A tryptophan stands on one helix of the bacterial protein PBS lyase, offering its broad, flat ring to anything that docks there. Around it, neighboring helices and a proline-rich loop make up a site that mixes greasy side chains with a scattering of charges.

The target's sequence is: MSAQVAYLGTTVPDWVRELSSSDPLQRRLGAYALGEIGPAATEAMSDLAAALQDPVAFVRVWAAAALARVAPSGGESVTVLIAELGNELAFVRSLAAWHLGRLGPAFPGIEQALIPLRQLAGDKDPSVRVEAALALGMLEGKGAPPPELKSLCT

The starting design, a helical minibinder of 67 residues, is: SIKEEFKKEANEVIDKAKKGELDAEEAYSALSKIMHTFATEEDYEVLKDLFVEYADKLVEVFEELKK

This is the structural model for those sequences.
Amino acid sequence: MSAQVAYLGTTVPDWVRELSSSDPLQRRLGAYALGEIGPAATEAMSDLAAALQDPVAFVRVWAAAALARVAPSGGESVTVLIAELGNELAFVRSLAAWHLGRLGPAFPGIEQALIPLRQLAGDKDPSVRVEAALALGMLEGKGAPPPELKSLCT
Amino acid sequence: SIKEEFKKEANEVIDKAKKGELDAEEAYSALSKIMHTFATEEDYEVLKDLFVEYADKLVEVFEELKK
């Protein structure tokens, strides 16, 4: 048998099992770990795709981020993250924006996030506005947050 | 406490940025990572005002470094 692919001493199949845990924090941890393993966790693709339908929003966001890292050519991840930018919870909107920025400007289909993120920069919640501005800075290649962050923080 | 843990890590980011060890992108990314280490809505609601406060502190740091 070839060497097992693992993260924090736990294998890909065991992290996939965590995606089915009754505890949403364990499902999030499984998604996070599979995303950290990346393309070597290809066998988890279908399980991560199923997690895009998780009843808990932050699990959906983490699953989308993980799927993007495991299978970079898939457009489904970006679509789900963009949809979550409209979530009723500021926590979820902020988390989705953060993950979109982390995908980077070269990620396939990431340009679809630019207009939604610009709209999110006018969000009612200041912490969401900060994350949207940071994500835009990362995706548009400036390296520094937009100057309007000062106005968001005052 | 969760606030004290956030402040400890966020102050390290401020200190590194002042020393020139982190550029703006690196500093803001580090701050955002600290914020999103906590997975629950409850933790987010406790920390979000501190997150905005420390983002403002980074703006001030990089404005000073331009002088």

The binder lays its second and third helices across the site, with helix 2 against that tryptophan, target W98. Each step makes one or more mutations in the incumbent, the best design so far. All structures and outcomes here are computed rather than measured, so experiments might disagree.

## Step 1: A55H

Binder A55, on helix 3, only grazes target V130 and C153. What does a histidine do in its place? Predicted binding is stronger, and A55H joins the incumbent. H55 rests against target V130 and the binder shifts, with its Y28 leaving target L149. The larger side chain probably fills space that alanine left open.

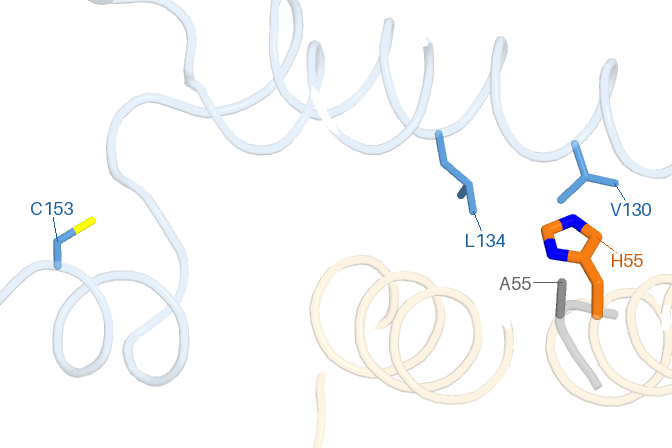
A55H beside target V130, L134 and C153, with the old side chain gray, the new one orange and target residues blue. These views use one predicted model apiece and draw its polar contacts as dashes; the text goes by what most predictions agree on, which may be fewer bonds.

## Step 2: E41F, Y44V and E45L

On helix 3, binder E41 lies against target L89 and F91, and binder E45 has no lasting partner. Binder Y44 covers target A90, F91 and S94 and hydrogen-bonds to S127. What if all three become hydrophobic?

The variant comes out far behind in the prediction and is dropped. It has no reliable docked position, so there are no new contacts to read. Losing the tyrosine ring is a plausible cause, but the mutations cannot be separated.

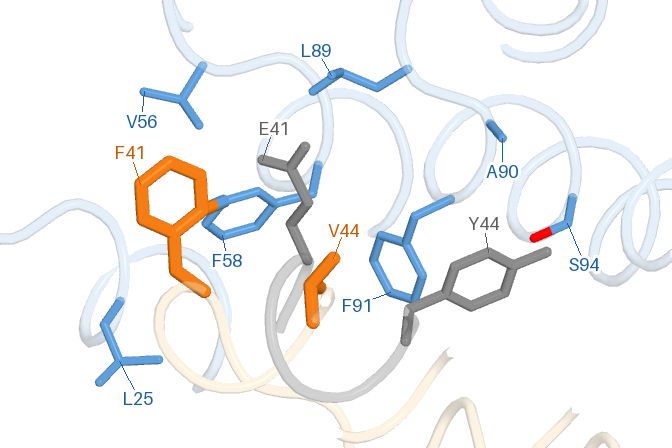
Y44V and E41F, with nearby target residues including L89, A90, F91 and S94.

## Step 3: Y44W

How does tryptophan compare with binder Y44 on the target's A90, F91 and S94 patch? It is predicted to weaken binding greatly, so tyrosine stays. W44 touches the same patch and target S127, but without the hydrogen bond, while the backbone of binder T37 gains one to target R28. The double ring may be too bulky to sit comfortably here.

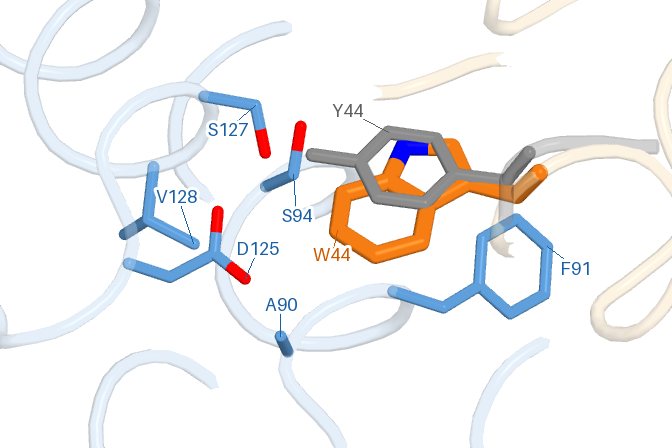
Y44W among target A90, F91, S94 and S127.

## Step 4: H36M

Binder H36, on helix 2, nestles against target S94, L95 and W98 and hydrogen-bonds to S94 and E131. What happens with a flexible methionine there? The mutation is expected to hurt, and it is discarded. M36 reaches the same neighbors but forms neither hydrogen bond, although binder S32 gains one to target W98. This partly polar spot seems to prefer histidine's compact, polar ring.

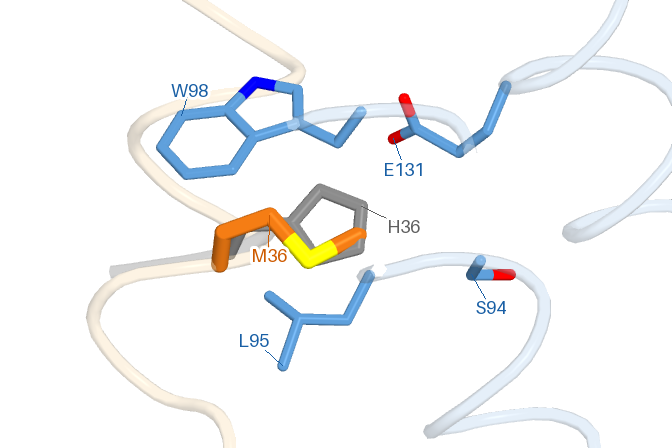
H36M with target S94, L95, W98 and E131.

## Step 5: E25W

In the incumbent, E25 on helix 2 just brushes target M138. How does a tryptophan fare at this position? The variant is expected to be a stronger binder and becomes the incumbent. W25 lies against target L134, G137, P145 and P146, the binder shifts, and its H55 reaches target L149. Aromatic rings pair well with prolines and can lie close over glycine, which likely explains the gain.

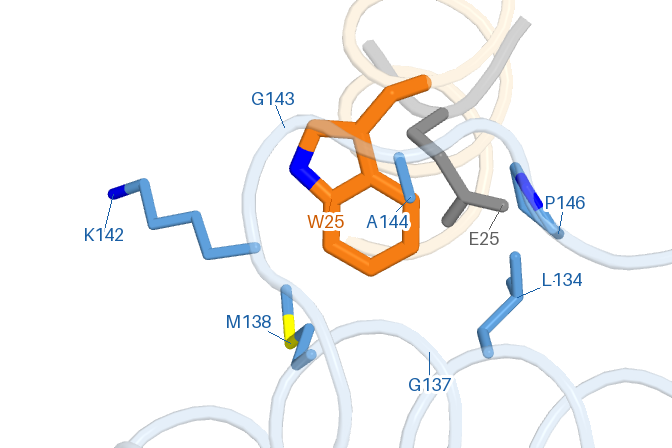
E25W near target L134, G137, M138 and P146.

## Step 6: K33E, T37V and V59Q

Binder K33, on helix 2, leans on target W98, while the binder's loop residue T37 and helix 3 residue V59 have no persistent contacts. What comes of changing them together? Predicted binding is weaker, and none is kept.

E33 still touches target W98, V37 meets target Y32 and W98, and Q59 hydrogen-bonds to the backbone of target K150. Binder H55, however, loses target L149. The contacts don't reveal which mutation is responsible.

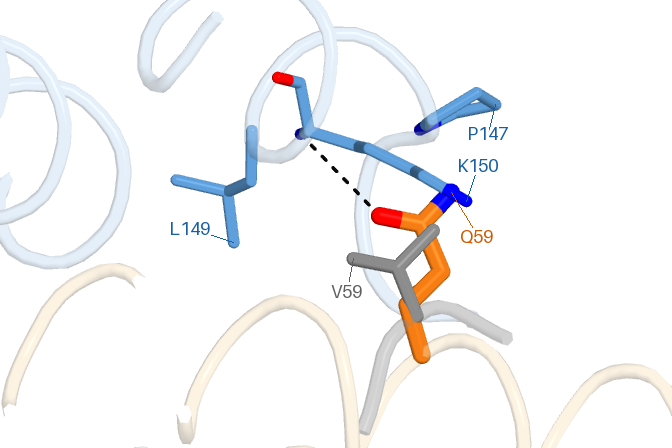
V59Q alongside target P147, L149 and K150.

## Step 7: E41Q

Binder E41 sits against target L89 and F91, both nonpolar. Does its charge matter? With neutral glutamine, predicted binding is about the same, and the incumbent keeps E41. Q41 holds the same contacts, and binder W25 picks up a hydrogen bond to the backbone of target K142. The contact at position 41 probably depends on the carbon stem that both side chains share.

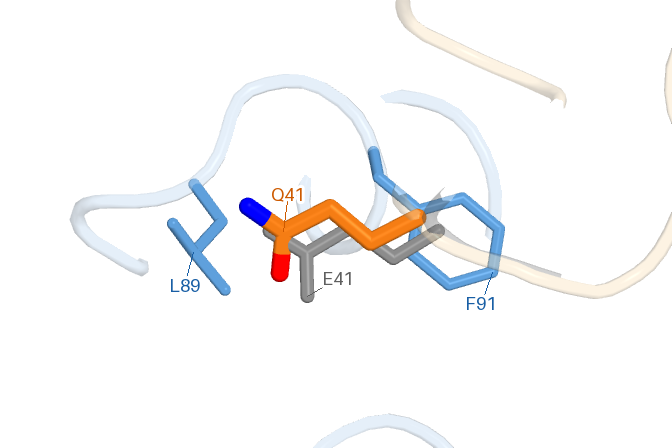
E41Q next to target L89 and F91.

## Step 8: H36Y

Binder H36 bridges target S94 and E131 beside L95 and W98. What about tyrosine, another ring that can hydrogen-bond? It is expected to hurt badly, so histidine remains. Y36 keeps the bond to target S94 and reaches F91, but no longer bonds to E131, and binder W25 loses target P146. Tyrosine is probably too long for the space that histidine occupies.

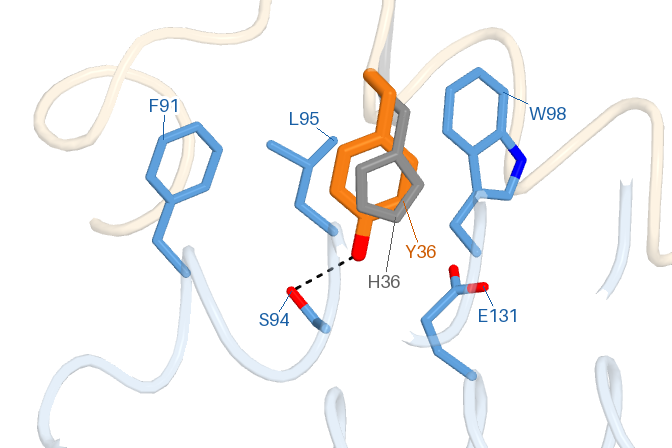
H36Y amid target F91, S94, L95, W98 and E131.

## Step 9: Y44F

The ring of binder Y44 covers target A90, F91 and S94, and the residue hydrogen-bonds to S127. What does removing its hydroxyl do? The prediction is essentially unchanged, and the incumbent stands. F44 keeps the ring contacts and gives up the bond. That suggests tryptophan's trouble in step 3 came from its shape more than from the missing bond.

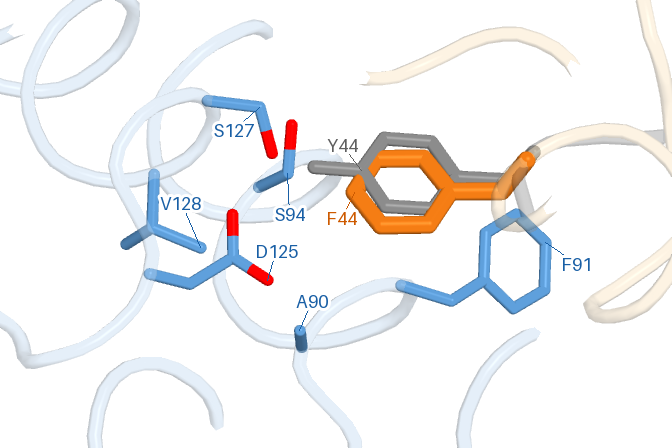
Y44F with target A90, F91, S94 and S127.

## Step 10: H36Y, F38T and A39L

Binder H36 bonds to target S94 and E131. In the binder loop just beyond it, F38 has no regular partner and A39 skims target R28 and F91. How does tyrosine at 36 do with an altered loop? The combination comes out behind in the prediction and is set aside.

Y36 again bonds to target S94 but not E131. T38 and L39 make only glancing contact around target R28, while binder T40 meets target L25. The setback is smaller than with H36Y alone, so the loop mutations may partly compensate.

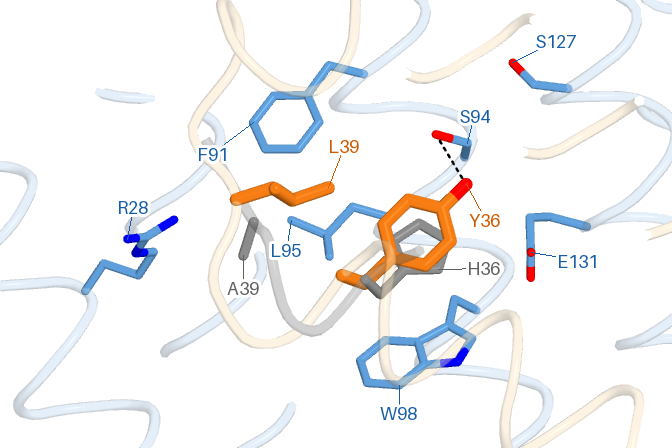
H36Y and A39L, with target residues including R28, F91, S94, W98 and E131.

## Step 11: I2L, K33E and Y44F

Binder I2, on helix 1, is off the interface. Binder K33 touches target W98, and binder Y44 holds target A90, F91, S94 and S127. What do these three mutations do together? They are predicted to strengthen binding, and all enter the incumbent.

L2 makes no contact, E33 stays on target W98, and F44 keeps its patch without the hydrogen bond. Elsewhere, binder F38 now meets target Y32 and bonds through its backbone to target R28. That better-seated loop may be the reason, but no single mutation can claim it: Y44F alone was neutral, and the other two are untested singly.

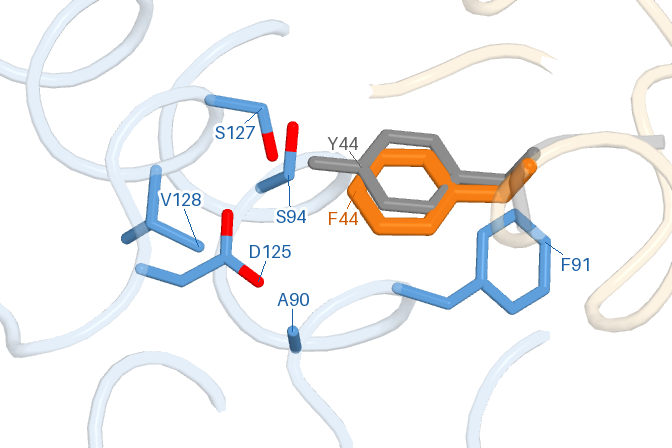
Y44F facing target A90, F91, S94 and S127.

## Step 12: Y28N

Binder Y28, on helix 2, rests on target L134. What follows from a small, polar asparagine there? The design is expected to be a weaker binder, so Y28 is retained. N28 still touches target L134, but binder W25 trades target L134 and K142 for M138, and binder S32 loses its bond to target W98. The tyrosine may help hold its neighbors in position.

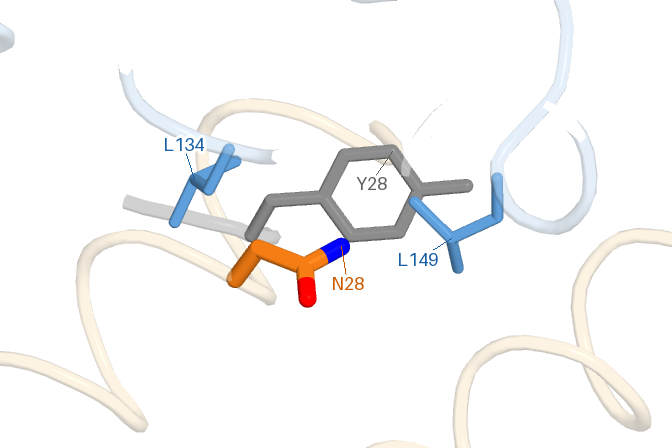
Y28N by target L134 and L149.

## Step 13: F62Y

Binder F62, on helix 3, has no sustained contact with the target. Does an added hydroxyl register? Predicted binding hardly moves, and F62 stays. Y62 is equally out of contact, which probably explains the indifference.

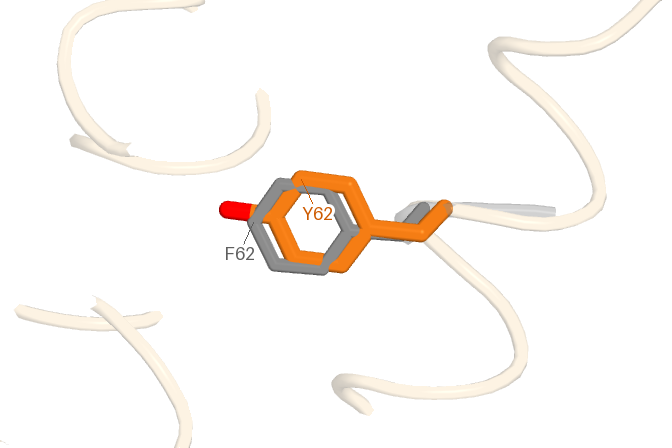
F62Y, with no target residue close enough to draw.

## Step 14: E9K, T37V and F51A

Binder E9, on helix 1, has no target partner, and binder T37, in the loop, grazes target W98. On helix 3, binder F51 presses against target S127, V130 and E131. How does this trio of mutations fare? Predicted binding is much weaker, and the incumbent is unchanged.

K9 touches nothing on the target, V37 makes a backbone hydrogen bond to target R28, and A51 loses all of phenylalanine's contacts. Binder S32, H36 and F38 also lose their bonds to target W98, E131 and R28, respectively. F51A is the natural suspect, though this step does not isolate it.

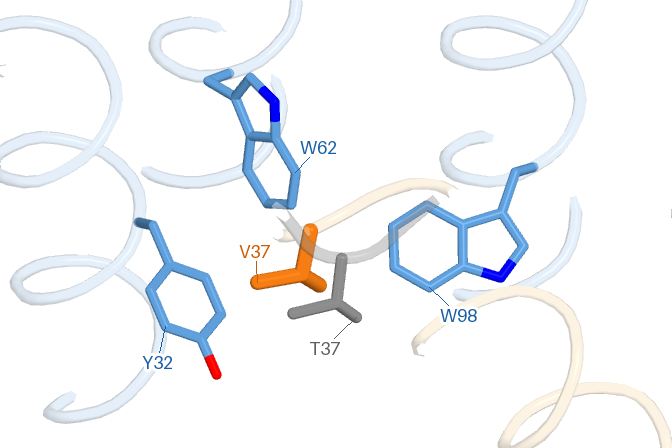
T37V near target Y32, W62 and W98.

## Step 15: K3R

Binder K3 sits on helix 1, clear of the target. What does swapping one positive side chain for another do? The prediction stays level, and the mutation is not kept. R3 makes no contact either. Binder W25 and V59 gain target M138 and K150, while target E131 loses its contact with binder F51 and its bond to binder H36. That bond alone, then, may not explain the preference for histidine.

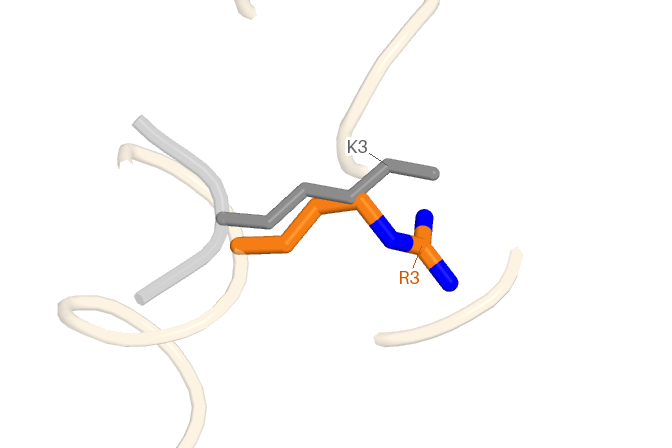
K3R, with no target residue near enough to show.

## Step 16: F51A

What happens when binder F51, lying across target S127, V130 and E131, becomes alanine with no other mutation? This is predicted to weaken binding sharply, and phenylalanine stays. A51 has no lasting contact, and binder H36 loses both its packing against target S94 and its bond to E131. The ring appears to anchor this part of the interface, and its removal could account for step 14.

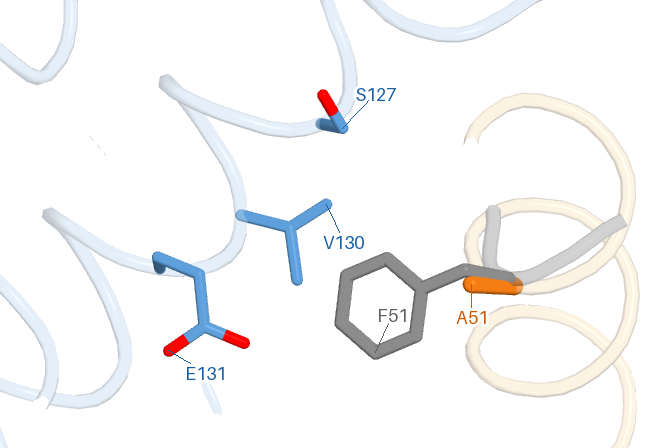
F51A opposite target S127, V130 and E131.

## Step 17: F38W

The binder's loop residue F38 now touches target R28, L29 and Y32, with a backbone hydrogen bond to R28. How does a larger ring compare? The two designs are about even in the prediction, so F38 remains. W38 keeps target L29 and Y32 but lets go of R28, and binder S32 and H36 lose their bonds to target W98 and E131. The contacts don't explain why these losses cost so little.

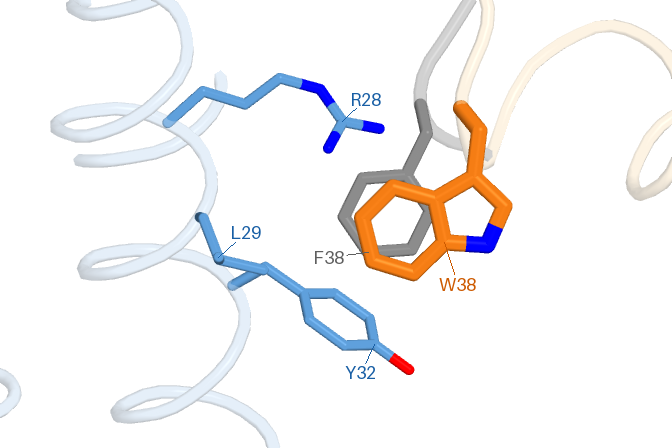
F38W beside target R28, L29 and Y32.

## Step 18: D56K

Binder D56, on helix 3, touches target C153. What does reversing its charge do? It is expected to make little difference, and D56 is kept. K56 meets the same cysteine, with some reshuffling of contacts elsewhere. An uncharged partner presumably has little preference for either sign.

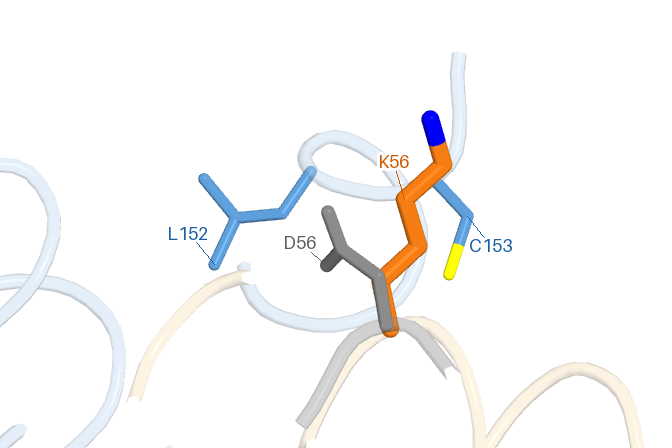
D56K next to target L152 and C153.

## Step 19: F51D

What if aspartate replaces binder F51 against target S127, V130 and E131? The variant is expected to be a far weaker binder and is rejected. D51 merely brushes target S127, and binder H36 again loosens from target S94 and E131. As with alanine, the missing ring is the likely cause, and a negative charge near target E131 may add to the cost.

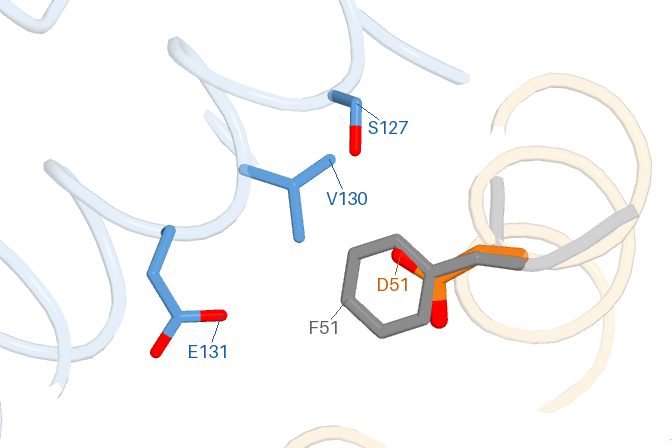
F51D with target S127, V130 and E131.

## The resulting design

The best design carries I2L, E25W, K33E, Y44F and A55H. Its predicted binding is far stronger than the starting design's, and its interface is modelled with confidence.

Its sequence is: SLKEEFKKEANEVIDKAKKGELDAWEAYSALSEIMHTFATEEDFEVLKDLFVEYHDKLVEVFEELKK

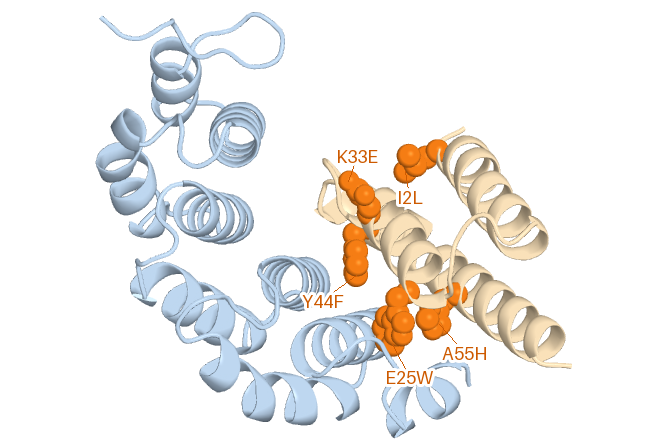
The whole final complex, with the target pale blue, the binder pale orange and the side chains that differ from the start as orange spheres.

## What this target wants

The predictions favor rings sized to their spots. At the center, that means phenylalanine at binder position 51 against target S127, V130 and E131, and histidine at 36 among target S94, L95, W98 and E131. Binder position 44 takes phenylalanine or tyrosine over target A90, F91 and S94.

Toward one end of the site, they favor tryptophan at binder position 25 against the target's proline-rich loop, tyrosine at 28 on target L134, and histidine at 55 by target V130 and L149. Other binder positions look more forgiving: 38 accepts phenylalanine or tryptophan, 41 glutamate or glutamine, and 56 aspartate or lysine.

The changes to avoid, by these predictions, are a small or acidic residue at binder position 51, tryptophan at 44, methionine or tyrosine at 36, and asparagine at 28. Extra bulk looks most promising where a side chain hardly reaches the target, while the central rings are best kept at their present size.